The target was KdsC from Campylobacter, a 3-deoxy-D-manno-octulosonate 8-phosphate phosphatase.

Target sequence: MIEIIFLDVDGCLSDGGIYKTNSGDEFKRFDVKDGFGVEQWNKMGKLTAIITGKSSTIVEQRAKELGIKYCFQGVKDKLAKAGEILELEGLSWENTAAIGDDFNDMRLLSKVALSFCPNDAHELVKPSIRLSKNGGHGAVRQMIEIIIDRSNLKDEWMKRWL

The starting design was a 91-residue minibinder: QLKKEERKEFIKEMEAAYKKMKEENKDNQDSEYFFNFLKIFKKYLGNTPSGKEIYSFSEEELKKYGFDPNPDISELYYAYFLKLKEKLEKQ

Backbone model:
């Protein structure tokens, strides 16, 4: 049973856009449907983790909003960090899903039990499932709902919305 | 179940780790502080608290422990610890 989802930010939770102002401010756009999905997944007692090579206070704030337990930024070896999280949680790779959109995610995607990419991910990314939604536009929500359907958790999931 | 001497060690380690995290990691830029904090739960309890446990706090309970109604996740885990500490001190 999937217990933890490893989330990529740029191109998965976000659309991968780089948004800057002339004054040097940065922003990211996140999808509200993805946010509700992640939040409810976590409130069911499941886990999410962000592991990213970049560092952004915007990402840290989003993780807090959604109840994402682990937010590791500035990480060079995503697979090694994911393994440390699993050891702490007493989980195995059989309990894992991940979403990623580019080559730097491939080692993690190849290791997890169920891997996903958004529809607009690089064409050579070959996960278990390529989603029909784009990054930052419902892909993460779609992934979570697929996991729920495969895990026979739909009744518990639906109670969170009704 | 914690033995009496382990309870004192657990409480001491949790309070010290939380204080260190809030003093040295004010901007939450180094996730290793929170990760090391969670390891103390694992060391003494054999696991870390679940999302169901840490998101179950009412606004009143959070105020009781000195938190606003929208605490960050490290504050939620510390609130969980404070609730557990109360139980341990009554035994």
């Amino acid at each position: 049973m999937i217990e933890i989802i490893f989330l990529d930010v740029d191109g998965c939770l976000s659309d991968g856009g780089i948004y800057k102002t002339n004054s040097g401010d940065e922003f990211k756009r996140f999808d509200v449907k993805d946010g509700f999905g992640v939040e409810q997944w976590n409130k069911m007692g499941k886990l999410t983790a962000i592991i990213t090579g970049k560092s952004s206070t915007i990402v840290e704030q989003r993780a807090k909003e959604l109840g994402i337990k682990y937010c590791f930024q500035g990480v060079k070896d995503k697979l090694a960090k994911a393994g440390e999280i699993l050891e702490l949680e007493g989980l195995s790779w059989e309990n894992t899903a991940a979403i990623g959109d580019d080559f730097n995610d491939m080692r993690l995607l190849s290791k997890v039990a169920l891997s996903f990419c958004p529809n607009d991910a690089h064409e050579l990314v070959k996960p278990s499932i390529r989603l029909s939604k784009n990054g930052g536009h419902g892909a993460v929500r779609q992934m979570i709902e697929i996991i729920i359907d495969r895990s026979n958790l739909k009744d518990e999931w639906m109670k969170r919305w009704l | 179940q914690l033995k009496k001497e382990e309870r004192k060690e657990f409480i001491k380690e949790m309070e010290a780790a939380y204080k260190k995290m809030k003093e040295e990691n004010k901007d939450n830029q180094d996730s290793e502080y929170f990760f090391n904090f969670l390891k103390i739960f694992k060391k003494y309890l054999g696991n870390t608290p679940s999302g169901k446990e840490i998101y179950s706090f009412s606004e009143e309970e959070l105020k009781k422990y000195g938190f606003d109604p929208n605490p960050d996740i490290s504050e939620l885990y510390y609130a969980y610890f404070l609730k557990l500490k109360e139980k341990l001190e009554k035994q």

The site ran from a target helix bearing E60 and K64, through a loop (G67 to K69) and a strand (Y70 to Q73), to a helix bearing K81, E84, E87 and L88. Every structure and binding outcome here came from computation, not measurement.

## Mutant 1: S31L, L38Y, Y55D

Taken together, S31L, L38Y and Y55D appeared to disfavor predicted binding. In the starting design, S31 had rested on target F72, L38 on Y70 and L88, and Y55 on G67. The mutant could not be placed reliably. Crowding at positions 31 and 38, or trading a ring for a charge at 55, may have been responsible.

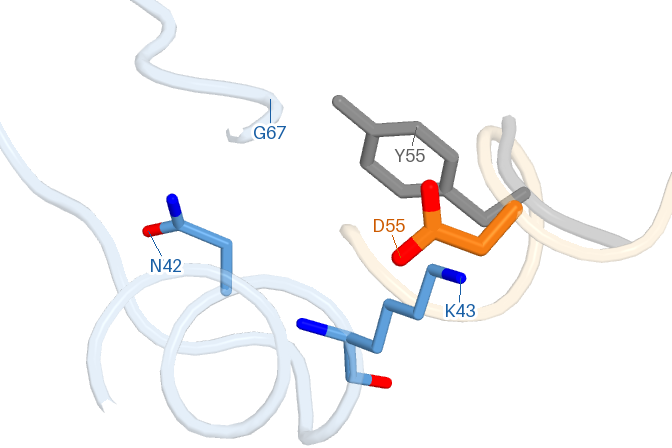
Y55D overlaid on the earlier pose near target N42, K43 and G67, with the old side chain gray, the new orange and target residues blue. Each close-up shows one of several predicted models, with close polar atoms joined by dashes; a bond that most other predictions lack is treated as absent in the text.

## Mutant 2: Y77F

Modeling suggested that, upon Y77F, the binder lost affinity. Y77, in helix 4, had lain against target K69, and the mutant had no dependable pose. Since the swap removed only a hydroxyl, that group seemed to matter, although the listed contact did not explain why.

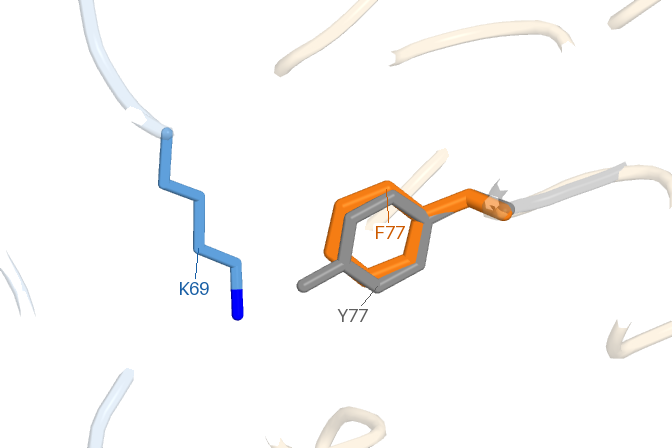
Y77F overlaid on the earlier pose beside target K69.

## Mutant 3: N28P, E32V, F35I

With N28P, E32V and F35I, predicted affinity was lower than for the running best. N28 had grazed target E60, E32 had formed a salt bridge with K81, and F35 had covered F72, E84, I85 and L88. The new placement was uncertain. Lost charge pairing, altered packing and a proline-stiffened loop were all possible causes.

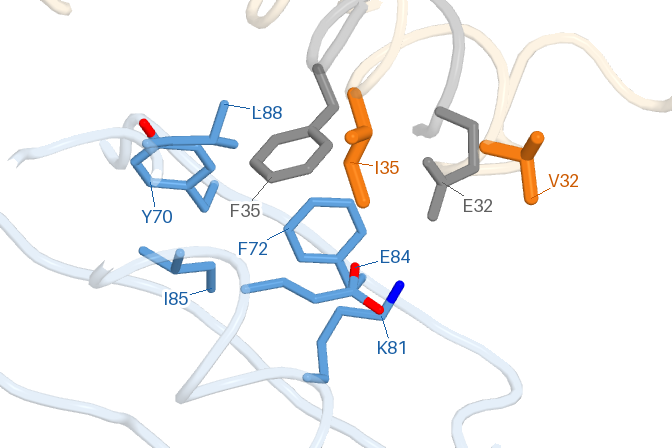
F35I and E32V with target F72, K81, E84, I85 and L88.

## Mutant 4: K39F, K42W, T48Y

For K39F, K42W and T48Y, computed binding deteriorated. K39 had brushed target L88, K42 had hydrogen-bonded to the backbone of E87 and L88, and T48 to K69 and E89. No convincing complex emerged. Bulky aromatics probably fitted poorly along this polar edge.

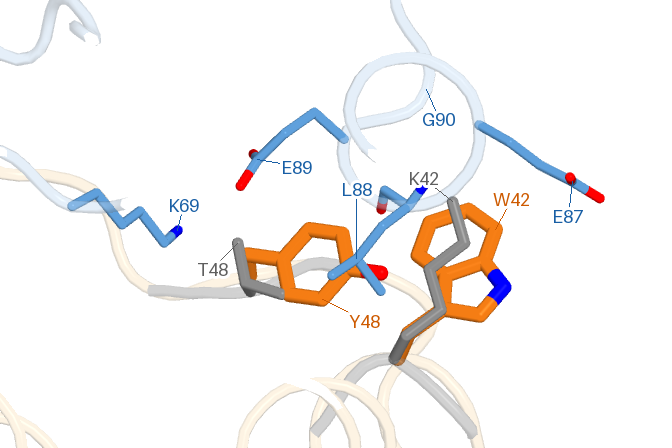
T48Y and K42W overlaid on the earlier pose near target K69, E87, L88 and E89.

## Mutant 5: D27N, L45V, Y55F, D72S

Swapping in D27N, L45V, Y55F and D72S left a stronger predicted binder, which became the running best. Where Y55 had met only target G67, F55 spread across K64, G67, I68 and K69. N27 and S72 made glancing contacts near target E60, and V45 made no steady ones. The backbones of binder P71 and I73 gained hydrogen bonds to K64 and E60, while F35 left I85 and T48 left L88.

Dropping the hydroxyl may have let the ring settle, and removing two aspartates may have eased the approach to E60. No swap could be credited alone.

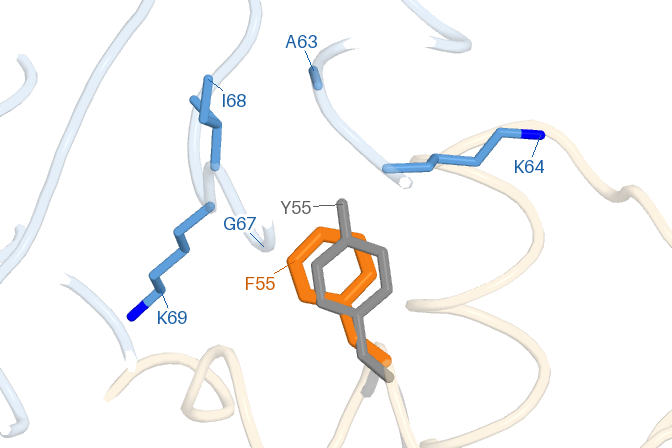
Y55F with target K64, G67, I68 and K69, the old binder overlaid on the new pose.

## Mutant 6: F35V

Relative to the running best, F35V was expected to bind better, and it was kept. In helix 2, F35 had touched target F72, E84 and L88, whereas V35 touched only F72. Fewer contacts did not explain a gain, but a compact side chain may have let the helix seat more comfortably.

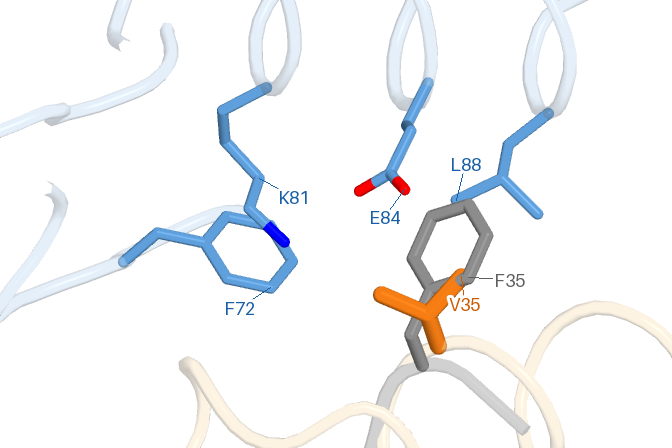
F35V with target F72, E84 and L88.

## Mutant 7: L38P, F55V, N70E

As a set, L38P, F55V and N70E appeared to disfavor modeled binding strongly, and no trustworthy pose was found. L38 had leaned on target Y70 and L88, F55 had spanned the target loop, and N70 had hydrogen-bonded to K64. Proline tends to break helices and valine lacks a ring's reach, so either could have contributed.

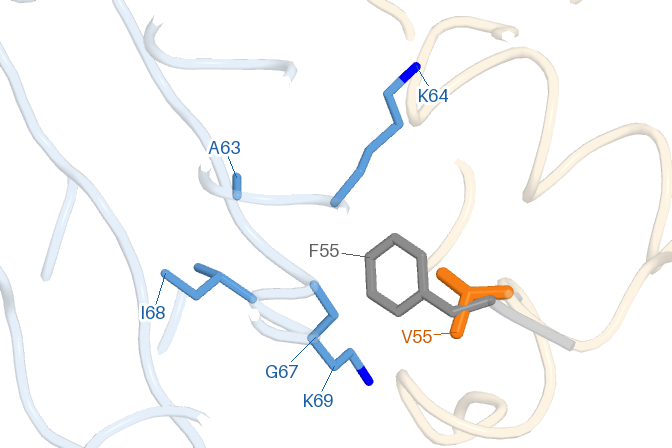
F55V overlaid on the earlier pose near target K64, G67, I68 and K69.

## Mutant 8: N28Q, F55M, S72N

Modeling suggested that, upon N28Q, F55M and S72N, the binder lost much of its affinity. Its position became uncertain. N28 and S72 had only skimmed target Q73 and E60, making F55 the likeliest source: methionine is hydrophobic but offers no rigid, flat face.

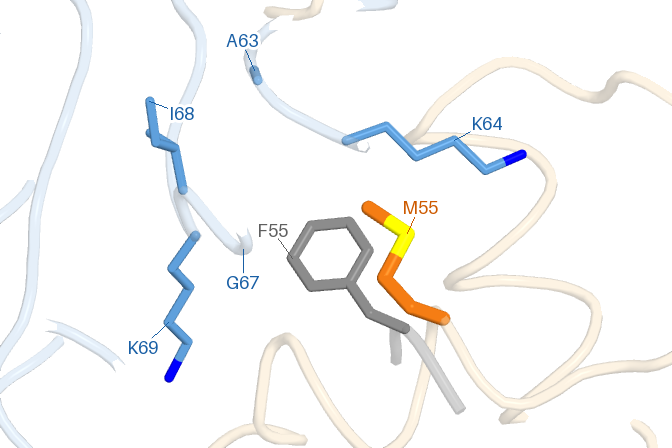
F55M with target K64, G67, I68 and K69.

## Mutant 9: F34M, V35I, T48V

With F34M, V35I and T48V, predicted affinity was similar, and the running best stood. M34 and I35 kept their predecessors' contact with target F72, which binder S31 now also touched. T48, by then back against L88, had hydrogen-bonded to K69, Y70 and E89; V48 kept only the L88 contact. Those bonds seemed dispensable, unless the other swaps compensated.

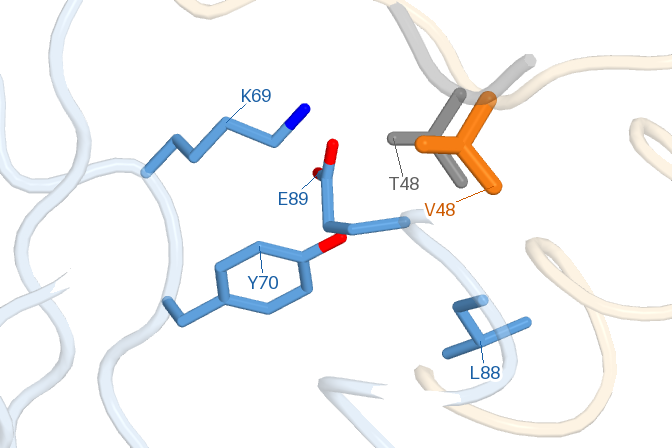
T48V with target K69, Y70, L88 and E89.

## Mutant 10: K39R

For K39R, computed binding improved, and the swap was carried forward. K39 had just reached target L88 from helix 2, whereas R39 formed a salt bridge with E87. The charge was unchanged, so arginine's longer reach and broad guanidinium group probably made the difference.

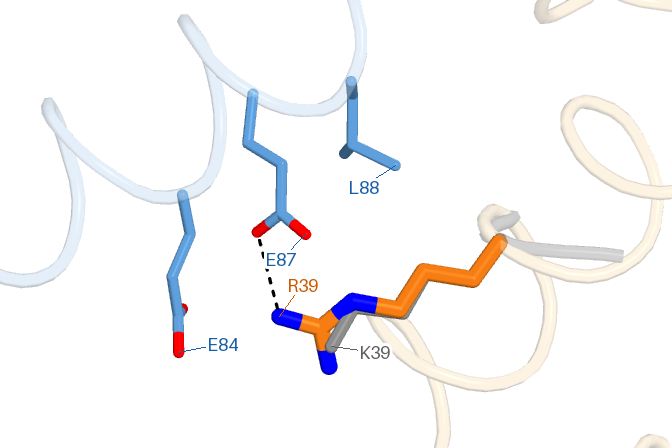
K39R with target E84, E87 and L88.

## Mutant 11: Y77F

Swapping in Y77F on this later background left a far weaker predicted binder, with no settled pose. Here Y77 had hydrogen-bonded to the backbone of target K69. Phenylalanine cannot do so, which pointed to the hydroxyl as an anchor and agreed with mutant 2.

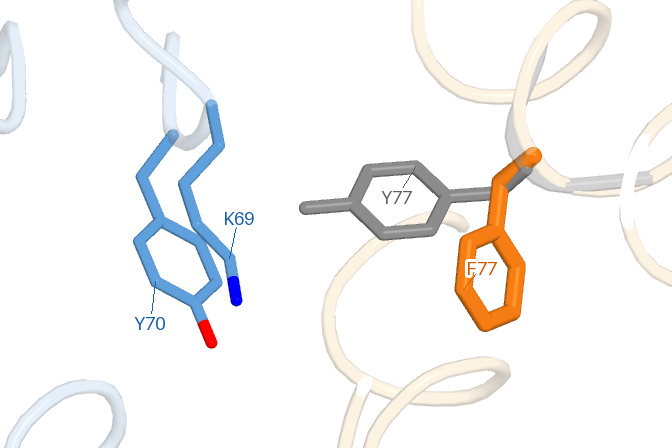
Y77F overlaid on the earlier pose beside target K69 and Y70.

## Mutant 12: V35A, G51F, I54L

Relative to the running best, V35A with G51F and I54L was expected to bind far worse. V35 had touched target F72 and E84, while G51 lay near K69 and I54 pressed against it. The mutant could not be positioned with confidence. Alanine may have been too small, or the binder loop may not have tolerated added bulk or different branching.

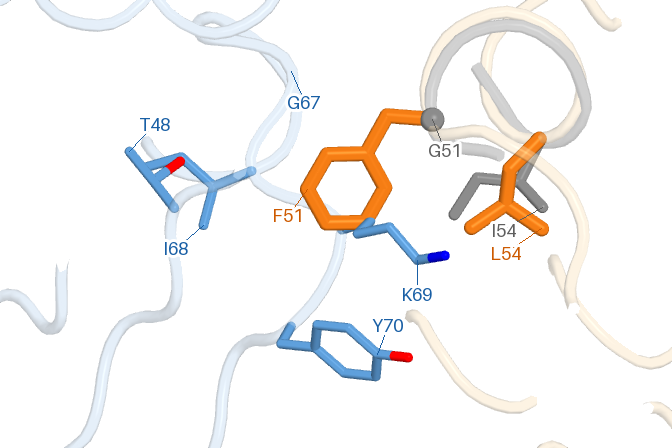
G51F and I54L overlaid on the earlier pose near target G67, I68, K69 and Y70.

## Mutant 13: E32D, T48V, K90S

Taken together, E32D, T48V and K90S appeared to favor predicted binding, giving a new running best. E32 had by then lost steady contact; the shorter D32 restored the salt bridge to target K81, despite lying near the like-charged E84. V48 again gave up threonine's hydrogen bonds and stayed on L88, and position 90 made no steady contact before or after. The salt bridge was the most plausible cause, though it was not isolated.

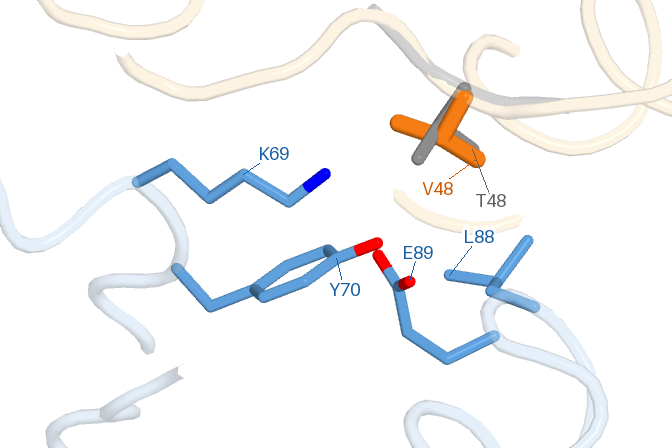
T48V with target K69, Y70, L88 and E89.

## Mutant 14: F55Q

Modeling suggested that, upon F55Q, the binder lost affinity sharply. Q55 touched target K64 and hydrogen-bonded to its backbone, but abandoned G67, I68 and K69. Binder P49 and I54 also lost their hold on K69, while V48 gained contacts with K69 and Y70. The new bonds apparently could not replace the ring's broad packing.

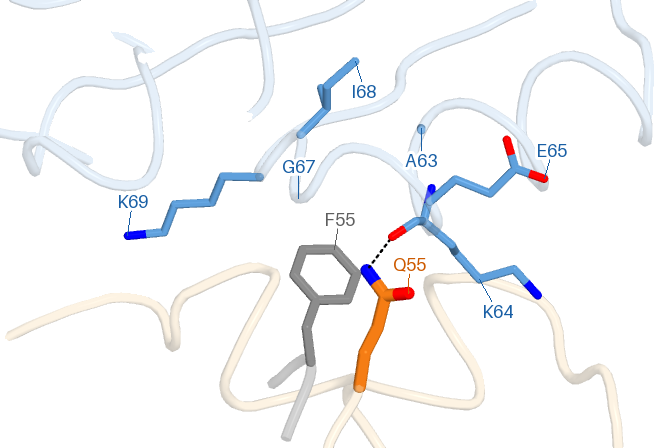
F55Q with target K64, G67, I68 and K69.

## Mutant 15: S50A, I54L, I73L, L76Q

With S50A, I54L, I73L and L76Q, predicted affinity was far lower and the pose unresolved. S50 and L76 had been marginal contacts, but I54 had rested on target K69, and I73 on E60 and K64. Leucine's different branching may have spoiled either fit.

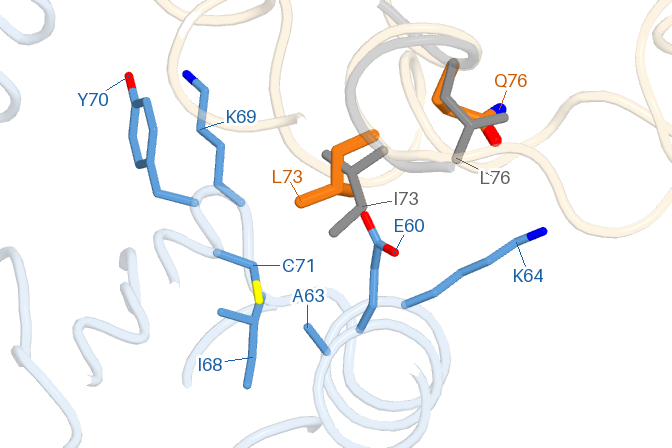
I73L and L76Q with target E60, K64, I68 and K69.

## Mutant 16: D32Q, F55M, L76I

For D32Q, F55M and L76I, computed binding deteriorated greatly, leaving no credible pose. D32Q removed the charge paired with target K81, F55M removed the ring from the target loop, and L76I altered a light contact with K64. The first two seemed the likelier causes.

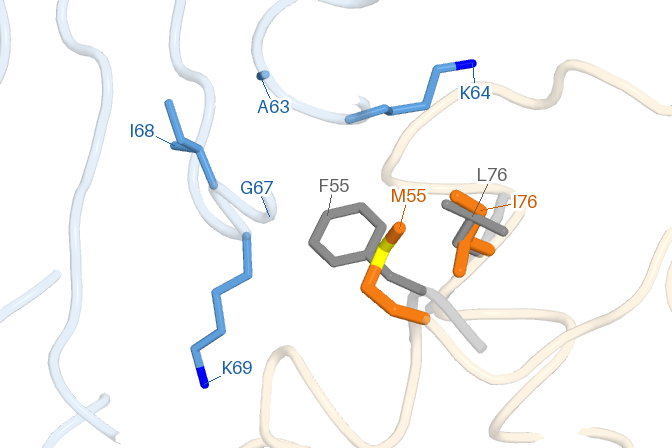
F55M and L76I overlaid on the earlier pose near target K64, G67, I68 and K69.

## The final design

The best design overall was mutant 13, which carried D27N, E32D, F35V, K39R, L45V, T48V, Y55F, D72S and K90S. It had a confidently modeled interface and was predicted to bind far better than the start.

Final sequence: QLKKEERKEFIKEMEAAYKKMKEENKNNQDSDYFVNFLRIFKKYVGNVPSGKEIFSFSEEELKKYGFDPNPSISELYYAYFLKLKEKLESQ

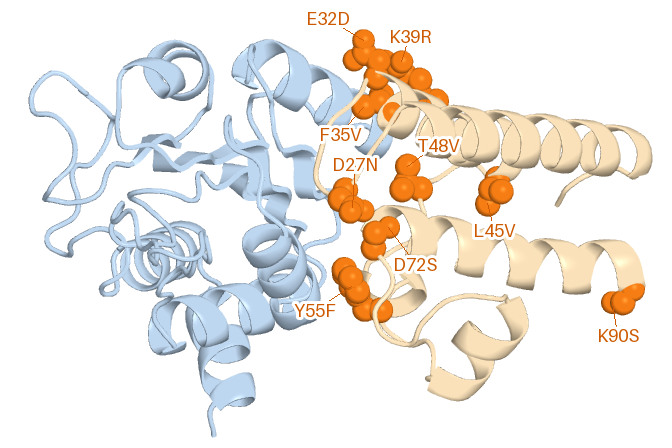
The whole final complex, with the target pale blue, the binder pale orange and side chains that differ from the start as orange spheres.

## What the target wanted

Along the target's K64 to K69 stretch, the predictions favored phenylalanine at binder position 55 and tyrosine at 77, its hydroxyl reaching the K69 backbone. I54 and I73 packed alongside, and N70 and the backbones of P49, P71 and I73 added hydrogen bonds.

Over target Y70, F72 and L88, they favored hydrophobic side chains at binder positions 34, 35, 38 and 48, with valine preferred to phenylalanine at 35. Around that patch they favored complementary charges: binder D30 and D32 for target K81, and R39 for E87.

The clearest swaps to avoid were Y77F and F55Q, and every mutant without a ring at 55 fared worse in the models. Proline in helix 2, aromatics at 39, 42, 48 or 51, leucine at 54 or 73, and a neutral residue at 32 were also disfavored, though only in combination with other swaps.